# Nanobody mutations against a Facklamia GntR-type protein

The target is an HTH gntR-type domain-containing protein from Facklamia.

Target sequence: MNFTSNQPIYTQIIEQVKDRIIRGDYPPGYQLPSRRQLAQEWKVNPNTVQKAFKEMEDLAIIVTPPNRPSIVTTDQVCLRQLKNEALVHSLQALCYLVRDLDMDLETVIDQLRQKYQVNKEEIKHVTDSKPK

Starting nanobody, numbered sequentially: DVQLVESGGGLVQAGGSLGLSCAASGTINDLDVVGWYRQAPGKQREMVATSILGDIRFYADSAKGRFTISRDNAKNTVYLQMNSLKPEDTAVYYCNYRELGSRYSSLNYWGQGTQVTVSS

This is the structural model for those sequences.
């Protein structure tokens, strides 16, 4: 795990976990590695990992039952909000760029449609190549 | 640095209503996430309602149709209107603000909480 020096490490841990949840690498109910395992694997201070877990618990994106490992929430509303938050952030960044570059919006929309279609074709090829 | 202060909690009979307010000490951006969470004794904090872009709203299943999140940008204040209250809604309610900015941030701002108690 590579961390940047311009943001707190515990913040970067939270973002990494959120990203894995959004991508589906950490599905609902997924058991996270223990705080100790993450600290060792990602080479970070255990207290930093603890701070990250506490904040994720307070945001209800993970659940830690008494004397049990932390798991990704199964609350579908919370998961949808998390995904929508990421989408809206990306759209806002794109909108600002389009305005700053004085680009034609319809041209950008057409490029977005074409890019989405290429990604859809790549997913189709991967799915079709799975063994029978 | 943003400070959040909740108000409007109290004791109410089942079936009643309460309006919660959260005053922010600094400017809350429309692009950021604001929300209400609650924590009952012995339970982990849970999401009640969140809002992004001022008008995209998410509600816990237990709150749908009964609770409404809103905001007043001129007053830097977030609201939670709670109707048809049930004893199960008894909890400390926390205001939450998540800054999105130009890059996603995990830093959160929490208020001190306001107690809501619903008697049967």

All structures and binding outcomes here are computed predictions, not measurements.

## CDR3 and the neighbouring CDR2 strand

Binder G101 and S102 graze target H89, and N108 rests on target L59. Is the effect of G101I, S102G and N108Y on affinity positive, negative or null?

Result: Positive, as predicted, and this variant becomes the template, the design on which further mutations are made. Y108 spans target T11, I14, E55 and L59, while I101 reaches target Q7. The ring plausibly covers this partly nonpolar patch better, though the mutations share the credit.

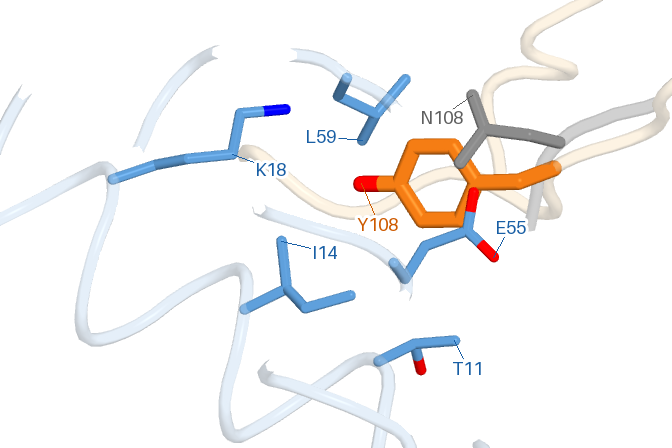
N108Y beside target T11, I14, E55 and L59, with the old side chain gray, the new one orange and target residues blue. Throughout, dashed lines are the polar contacts of just the one model drawn; a bond that most other predictions lack is treated as absent in the text.

Binder F58 lies against target V77, R80, Q81 and N84, S105 hydrogen-bonds to target Q7, and Y108 covers the target's I14 patch. Would you expect F58I, S105V and Y108Q to help engagement?

Result: No, predicted binding is far worse. No reliable pose emerges, so contacts cannot be compared. Removing two rings and a hydroxyl may cost too much at once.

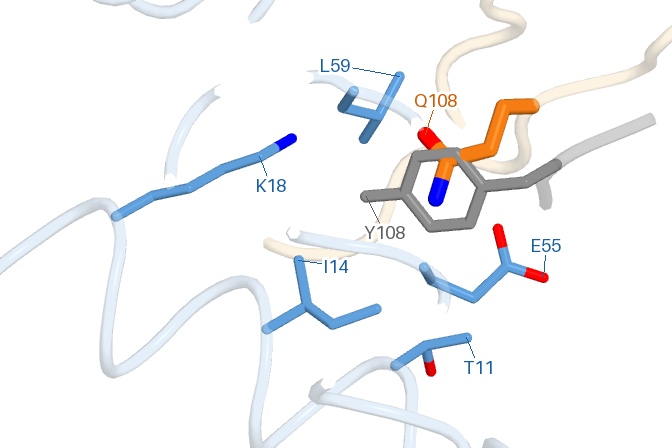
Y108Q beside target T11, I14, E55 and L59.

Binder F58 lines the target helix from V77 to N84, and L100 meets target H89 and Q92. Is it true that F58Y with L100M weakens binding?

Result: No, predicted binding is comparable, and the template stays. Both new residues keep the same partners, suggesting room for conservative changes.

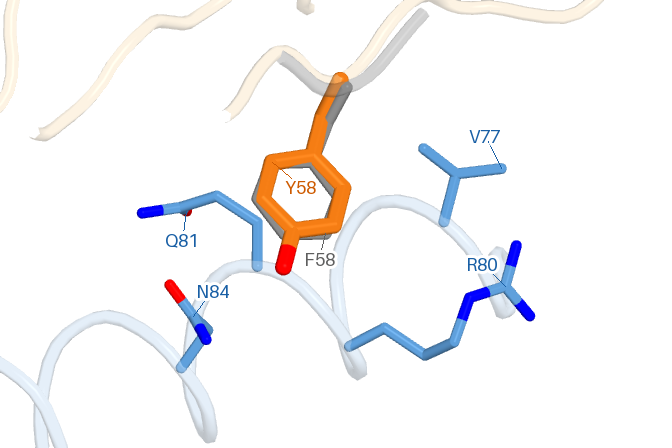
F58Y beside target V77, R80, Q81 and N84.

Binder Y59 brushes target V77, S106 skims target T11, E85 and H89, and Y108 covers the target's I14 patch. Do Y59R, S106E and Y108W reduce affinity?

Result: Yes, predicted affinity falls sharply, and the binder cannot be placed with confidence. Glutamate may be repelled by target E85, or tryptophan may be too bulky, but neither is tested alone.

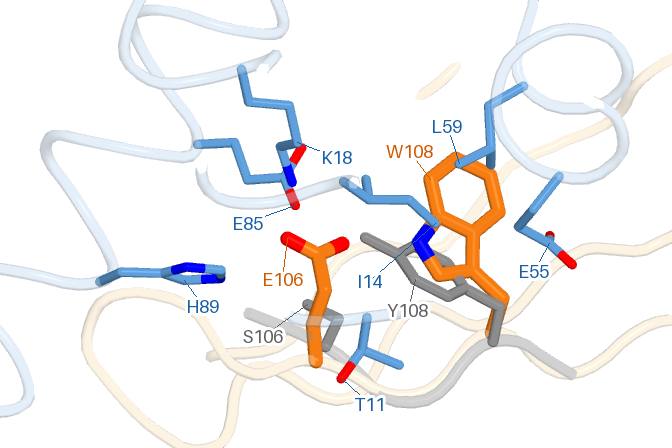
Y108W and S106E laid onto the template's pose, near target T11, I14, L59 and E85.

Binder N29 has no stable partner, G102 grazes target H89, and Y108 spans target T11, I14, E55 and L59. Claim: N29S, G102S and Y108N make a better binder. Agree or disagree?

Result: Disagree; modelled binding is worse. N108 keeps target L59 and hydrogen-bonds to target E55, but misses T11 and I14. Binder I101 and S105 also release target Q7, and binder W110 loses its bond to target E55. Together these losses may explain the decline.

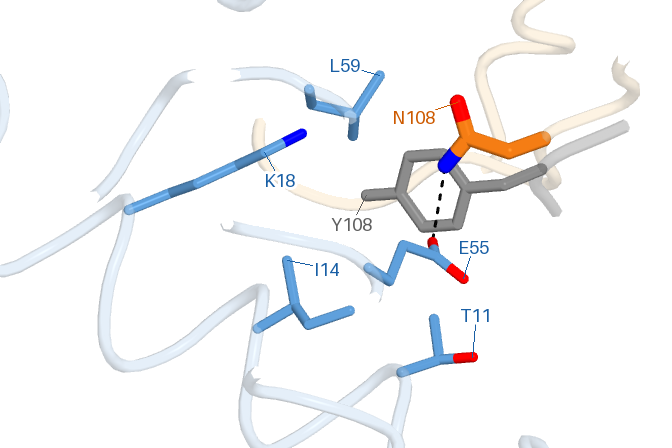
Y108N beside target T11, I14, E55 and L59.

Binder R103 has a backbone hydrogen bond with target H89, and Y108 holds the target's I14 patch. Is the effect of R103P with Y108N positive, negative or null?

Result: Roughly null in the prediction, so neither is kept. N108 again misses target T11 and I14, while P103 meets target A86 and H89, and binder Y104 reaches target I22. These gains may offset the missing ring.

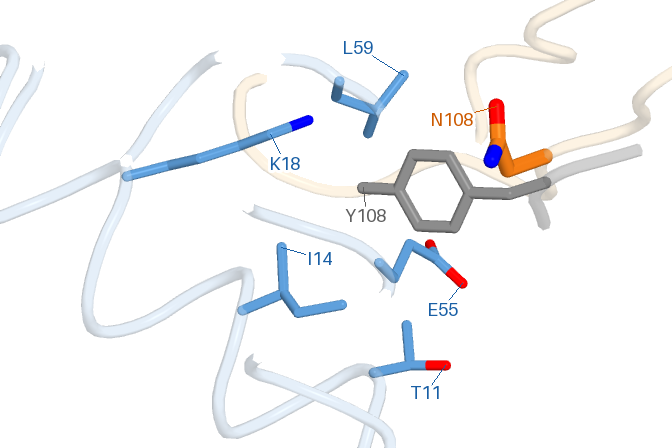
Y108N near target I14, K18, E55 and L59.

## Around the target's E85 and E15

Binder R98 forms a salt bridge with target E85, hydrogen-bonds to target Q81 and leans on target L59. Binder Y104 rests on target E15. Would you expect R98H with Y104K to help?

Result: No, the model expects them to hinder binding severely and finds no dependable pose. Histidine, shorter and mostly uncharged, probably cannot replace the salt bridge, though losing the tyrosine may also matter.

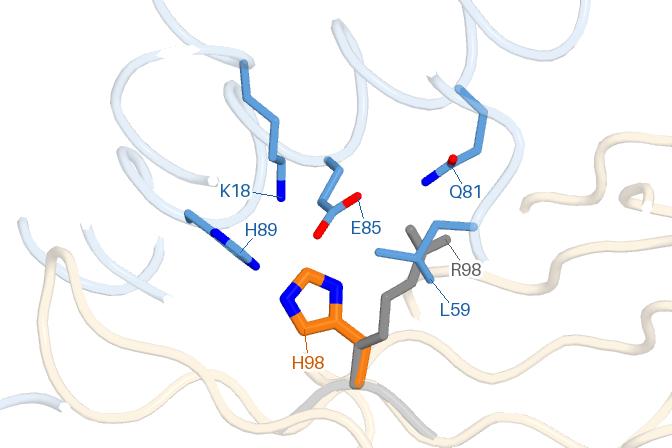
R98H laid onto the template's pose, near target K18, L59, Q81 and E85.

Binder I52 sits against target E85 and V88, and Y104 against target E15. A colleague thinks I52A with Y104P binds more poorly. Is that true?

Result: Yes, far more poorly in the prediction, with no trustworthy pose. Alanine likely leaves a gap at target V88, and proline may distort CDR3.

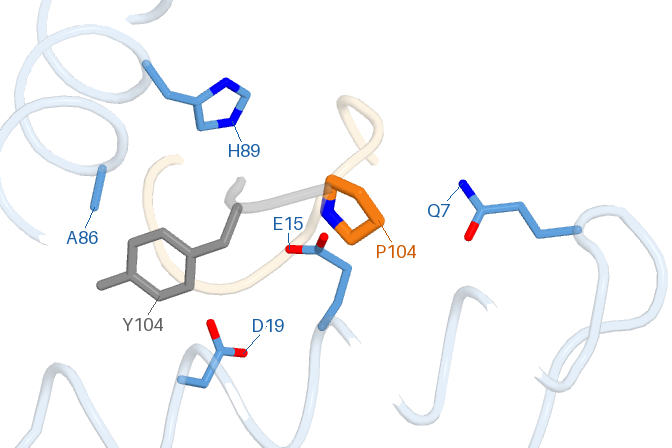
Y104P beside target E15, D19, A86 and H89.

Binder L100 contacts target H89 and Q92, S106 skims target T11, E85 and H89, and Y108 covers the target's I14 patch. Do L100F, S106L and Y108F reduce affinity?

Result: Yes, computed affinity decreases. Both phenylalanines keep the old partners and L106 makes only glancing contact, but binder I101 leaves target Q7 and binder Y104 leaves target E15. A shifted loop or the missing tyrosine hydroxyl could be responsible.

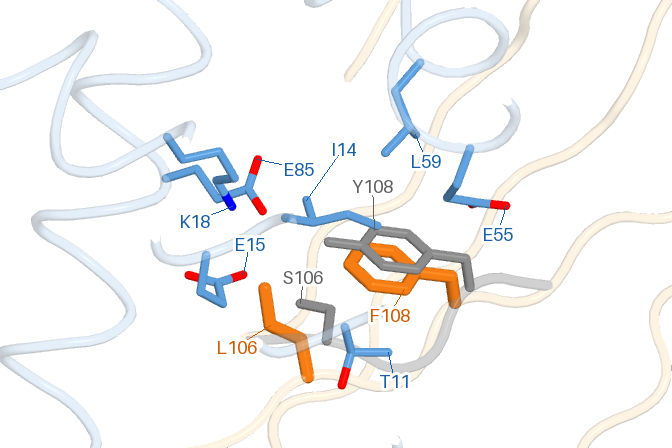
Y108F and S106L near target T11, I14, E15, E55 and L59.

Binder L53 touches target V88, and R103 has its backbone bond with target H89. Claim: L53N with R103P improves on the template. Agree or disagree?

Result: Agree, it is predicted to bind better and becomes the template. Neither new residue holds a lasting contact, so the contacts do not explain the gain. Proline might restrict CDR3 to a useful shape.

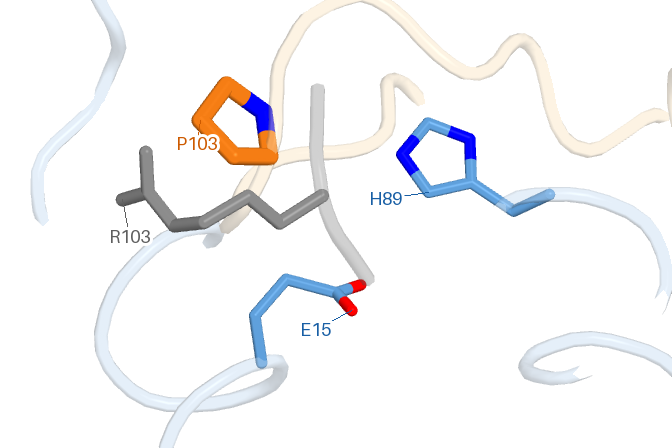
R103P near target E15 and H89.

Binder R98 engages target L59, Q81 and E85, close to the target's positive K18. Binder S105 bonds to target Q7, and Y108 covers its patch while bonding to target E15. Is the effect of R98K, S105Y and Y108P positive, negative or null?

Result: Strongly negative in the model. K98 keeps the salt bridge but loses target L59 and Q81, P108 retains only target E55 and L59, and Y105 moves to target E85 and V88. A salt bridge alone seems insufficient to make up for these changes.

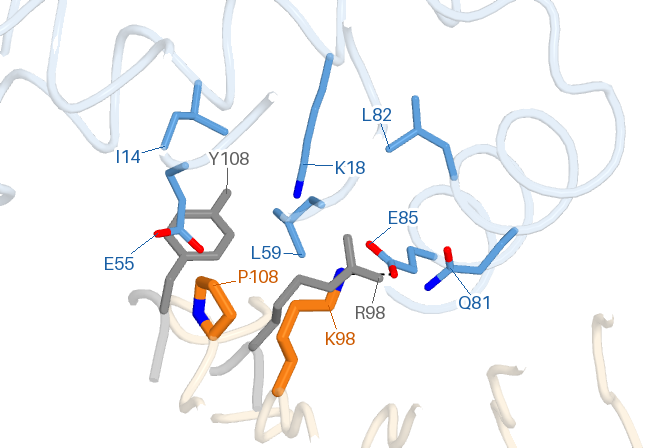
Y108P and R98K near target I14, K18, L59, Q81 and E85.

## CDR1, CDR2 and CDR3 along the target helices

Binder F58 covers target V77, R80, Q81 and N84, while S106 brushes target T11 and E15. Would you expect F58L with S106L to help?

Result: No, predicted engagement is about the same, and the template stays. L58 keeps only target R80 and Q81, and L106 remains peripheral. Binder Y37 and T50 replace R98 in bonding to target Q81, perhaps compensating for the smaller side chain.

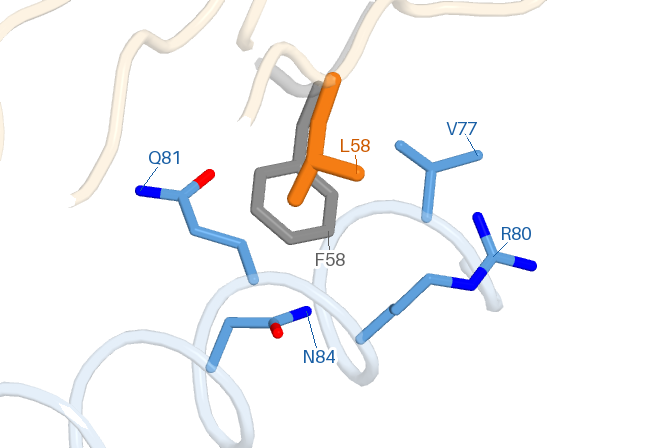
F58L beside target V77, R80, Q81 and N84.

Binder L31 rests on target Q92, and V34 has no regular target partner. Is a colleague right that L31V with V34M weakens binding?

Result: No, modelled binding is stronger, and this becomes the template. V31 keeps target Q92, and M34 stays out of contact. Binder D30 and T50 gain hydrogen bonds to target Y96 and Q81 respectively, and binder M47 reaches target C78. Binder R98 loses its bond to target Q81 but escapes the like charge of K18. The benefit looks indirect, perhaps from a repositioned CDR1.

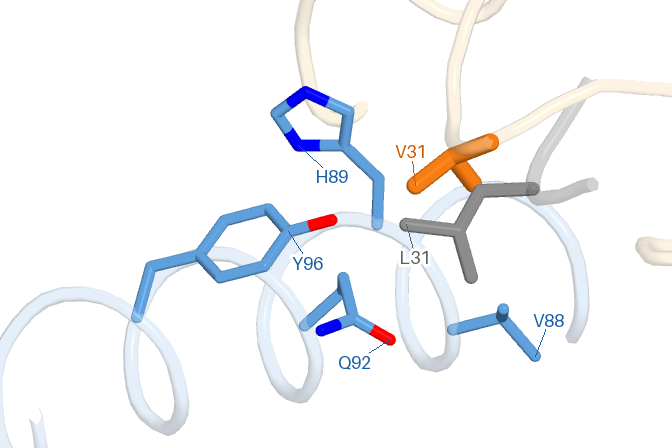
L31V beside target V88, H89, Q92 and Y96.

Binder T50 nestles against target Q81 with a hydrogen bond, and S105 now bonds to target E15. Do T50N and S105K reduce affinity?

Result: Yes, expected affinity drops steeply, leaving no credible pose. Both sites may prefer a small hydroxyl side chain, even though lysine might seem suited to a nearby glutamate.

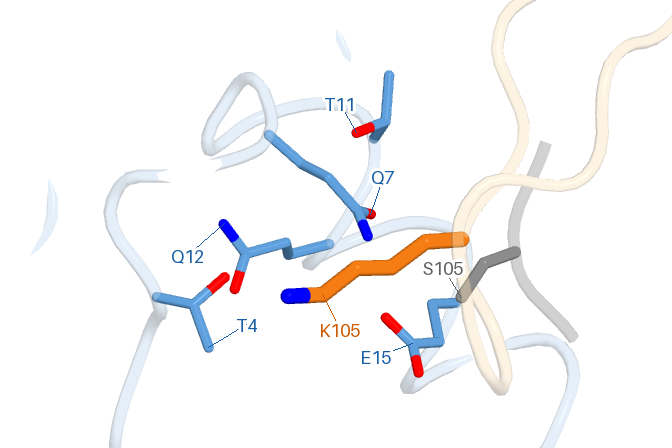
S105K laid onto the template's pose, near target Q7, T11, Q12 and E15.

Binder Y59 grazes target V77, while R98 lies on target L59 and pairs with target E85. Claim: Y59S with R98Q binds better. Agree or disagree?

Result: Disagree; predicted binding is worse. S59 remains marginal, Q98 only skims target K18, L59 and E85, and binder D30 and T50 lose their hydrogen bonds. The missing salt bridge is a likely contributor.

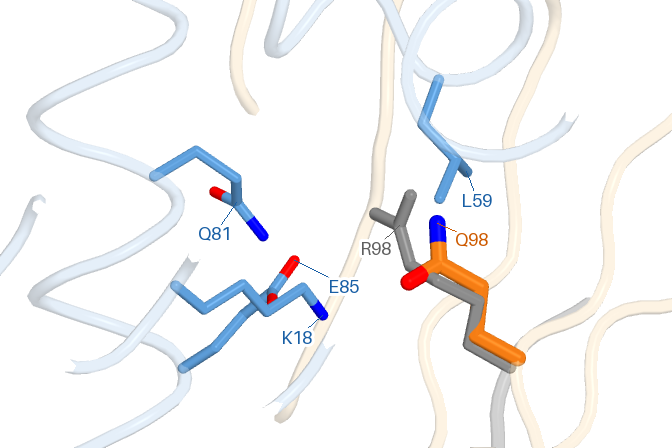
R98Q beside target K18, L59, Q81 and E85.

Binder D30 lies against target Y96 and hydrogen-bonds to it, Y59 grazes target V77, and R98 holds target L59 and E85. Is the effect of D30E, Y59P and R98L positive, negative or null?

Result: Negative, by a large predicted margin. P59 settles on target V77, but E30 and L98 make only faint contacts. Leucine cannot form the salt bridge, and proline may disturb the strand carrying binder F58, which loses target V77.

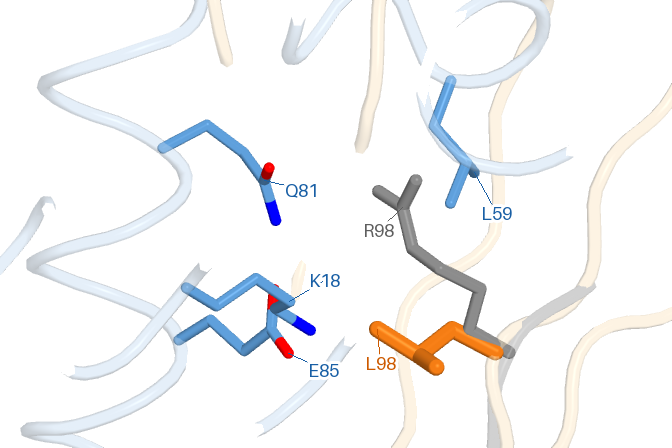
R98L beside target K18, L59, Q81 and E85.

Binder N29 lacks a stable partner, I101 touches target Q7, and Y108 covers the target's I14 patch. Would you expect N29S, I101R and Y108N to help?

Result: No, modelled engagement seems unaffected, and the template stays. S29 remains free and N108 keeps only target E55 and L59. R101 gains a backbone hydrogen bond with target H89, which may balance the loss.

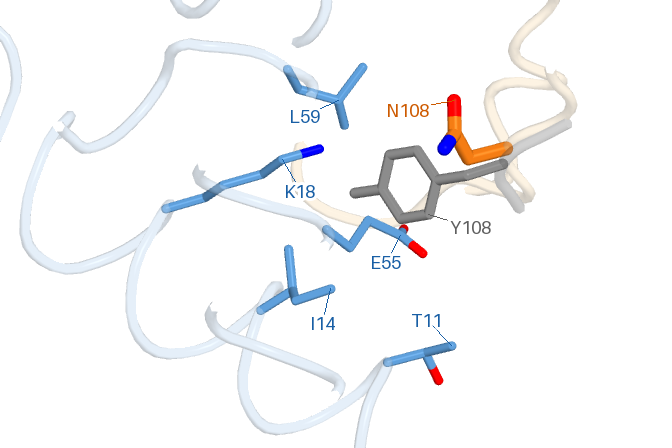
Y108N near target T11, I14, E55 and L59.

Binder D30 both rests on and bonds to target Y96, and S105 bonds to target E15. A colleague suspects that D30E with S105R binds more poorly. Is that so?

Result: Yes, the prediction agrees. E30 keeps the hydrogen bond but loses the close packing, while R105 trades target E15 for Q7. Longer side chains appear to fit less well at one or both sites.

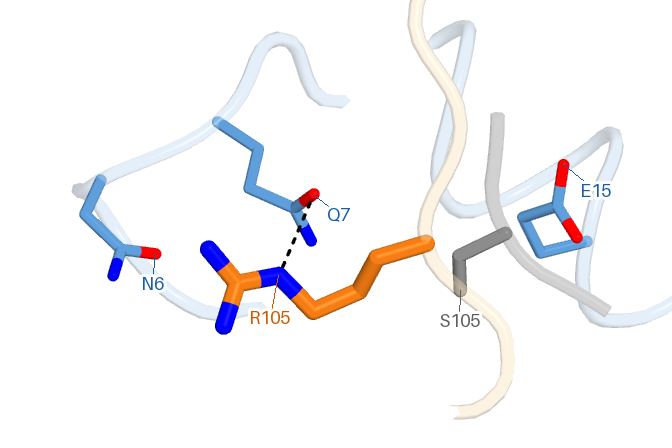
S105R beside target N6, Q7 and E15.

## The whole interface

The best design is the template completed by L31V and V34M. It also carries L53N, G101I, S102G, R103P and N108Y, and is predicted to bind far better than the start, with a confidently modelled interface.

Final sequence: DVQLVESGGGLVQAGGSLGLSCAASGTINDVDVMGWYRQAPGKQREMVATSINGDIRFYADSAKGRFTISRDNAKNTVYLQMNSLKPEDTAVYYCNYRELIGPYSSLYYWGQGTQVTVSS

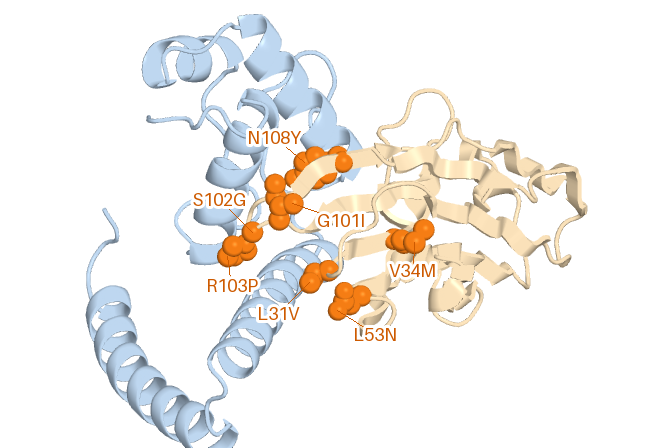
The final complex, with the target pale blue, the binder pale orange and side chains that differ from the start as orange spheres.

The predictions favor arginine at binder position 98, where it both pairs with target E85 and lies on target L59. They favor tyrosine at 108 over target T11, I14, E55 and L59, although asparagine is tolerated in some combinations. Short polar side chains suit binder D30, T50 and S105, which bond to target Y96, Q81 and E15 respectively.

Binder I52, F58 and Y104 supply packing, with tyrosine or leucine also accepted at 58, and the unchanged framework residues Y37, Q44, R45 and W110 hold the target around E57 to L59. The favored binder also has glycine and proline at 102 and 103, and valine at 31 together with methionine at 34.

Mutations always come in groups here, so preferences at single positions remain inferences. With that caution, the predictions argue against replacing binder R98 or Y104, shrinking I52, lengthening D30, enlarging S105, or placing a negative charge at 106 near the target's glutamates.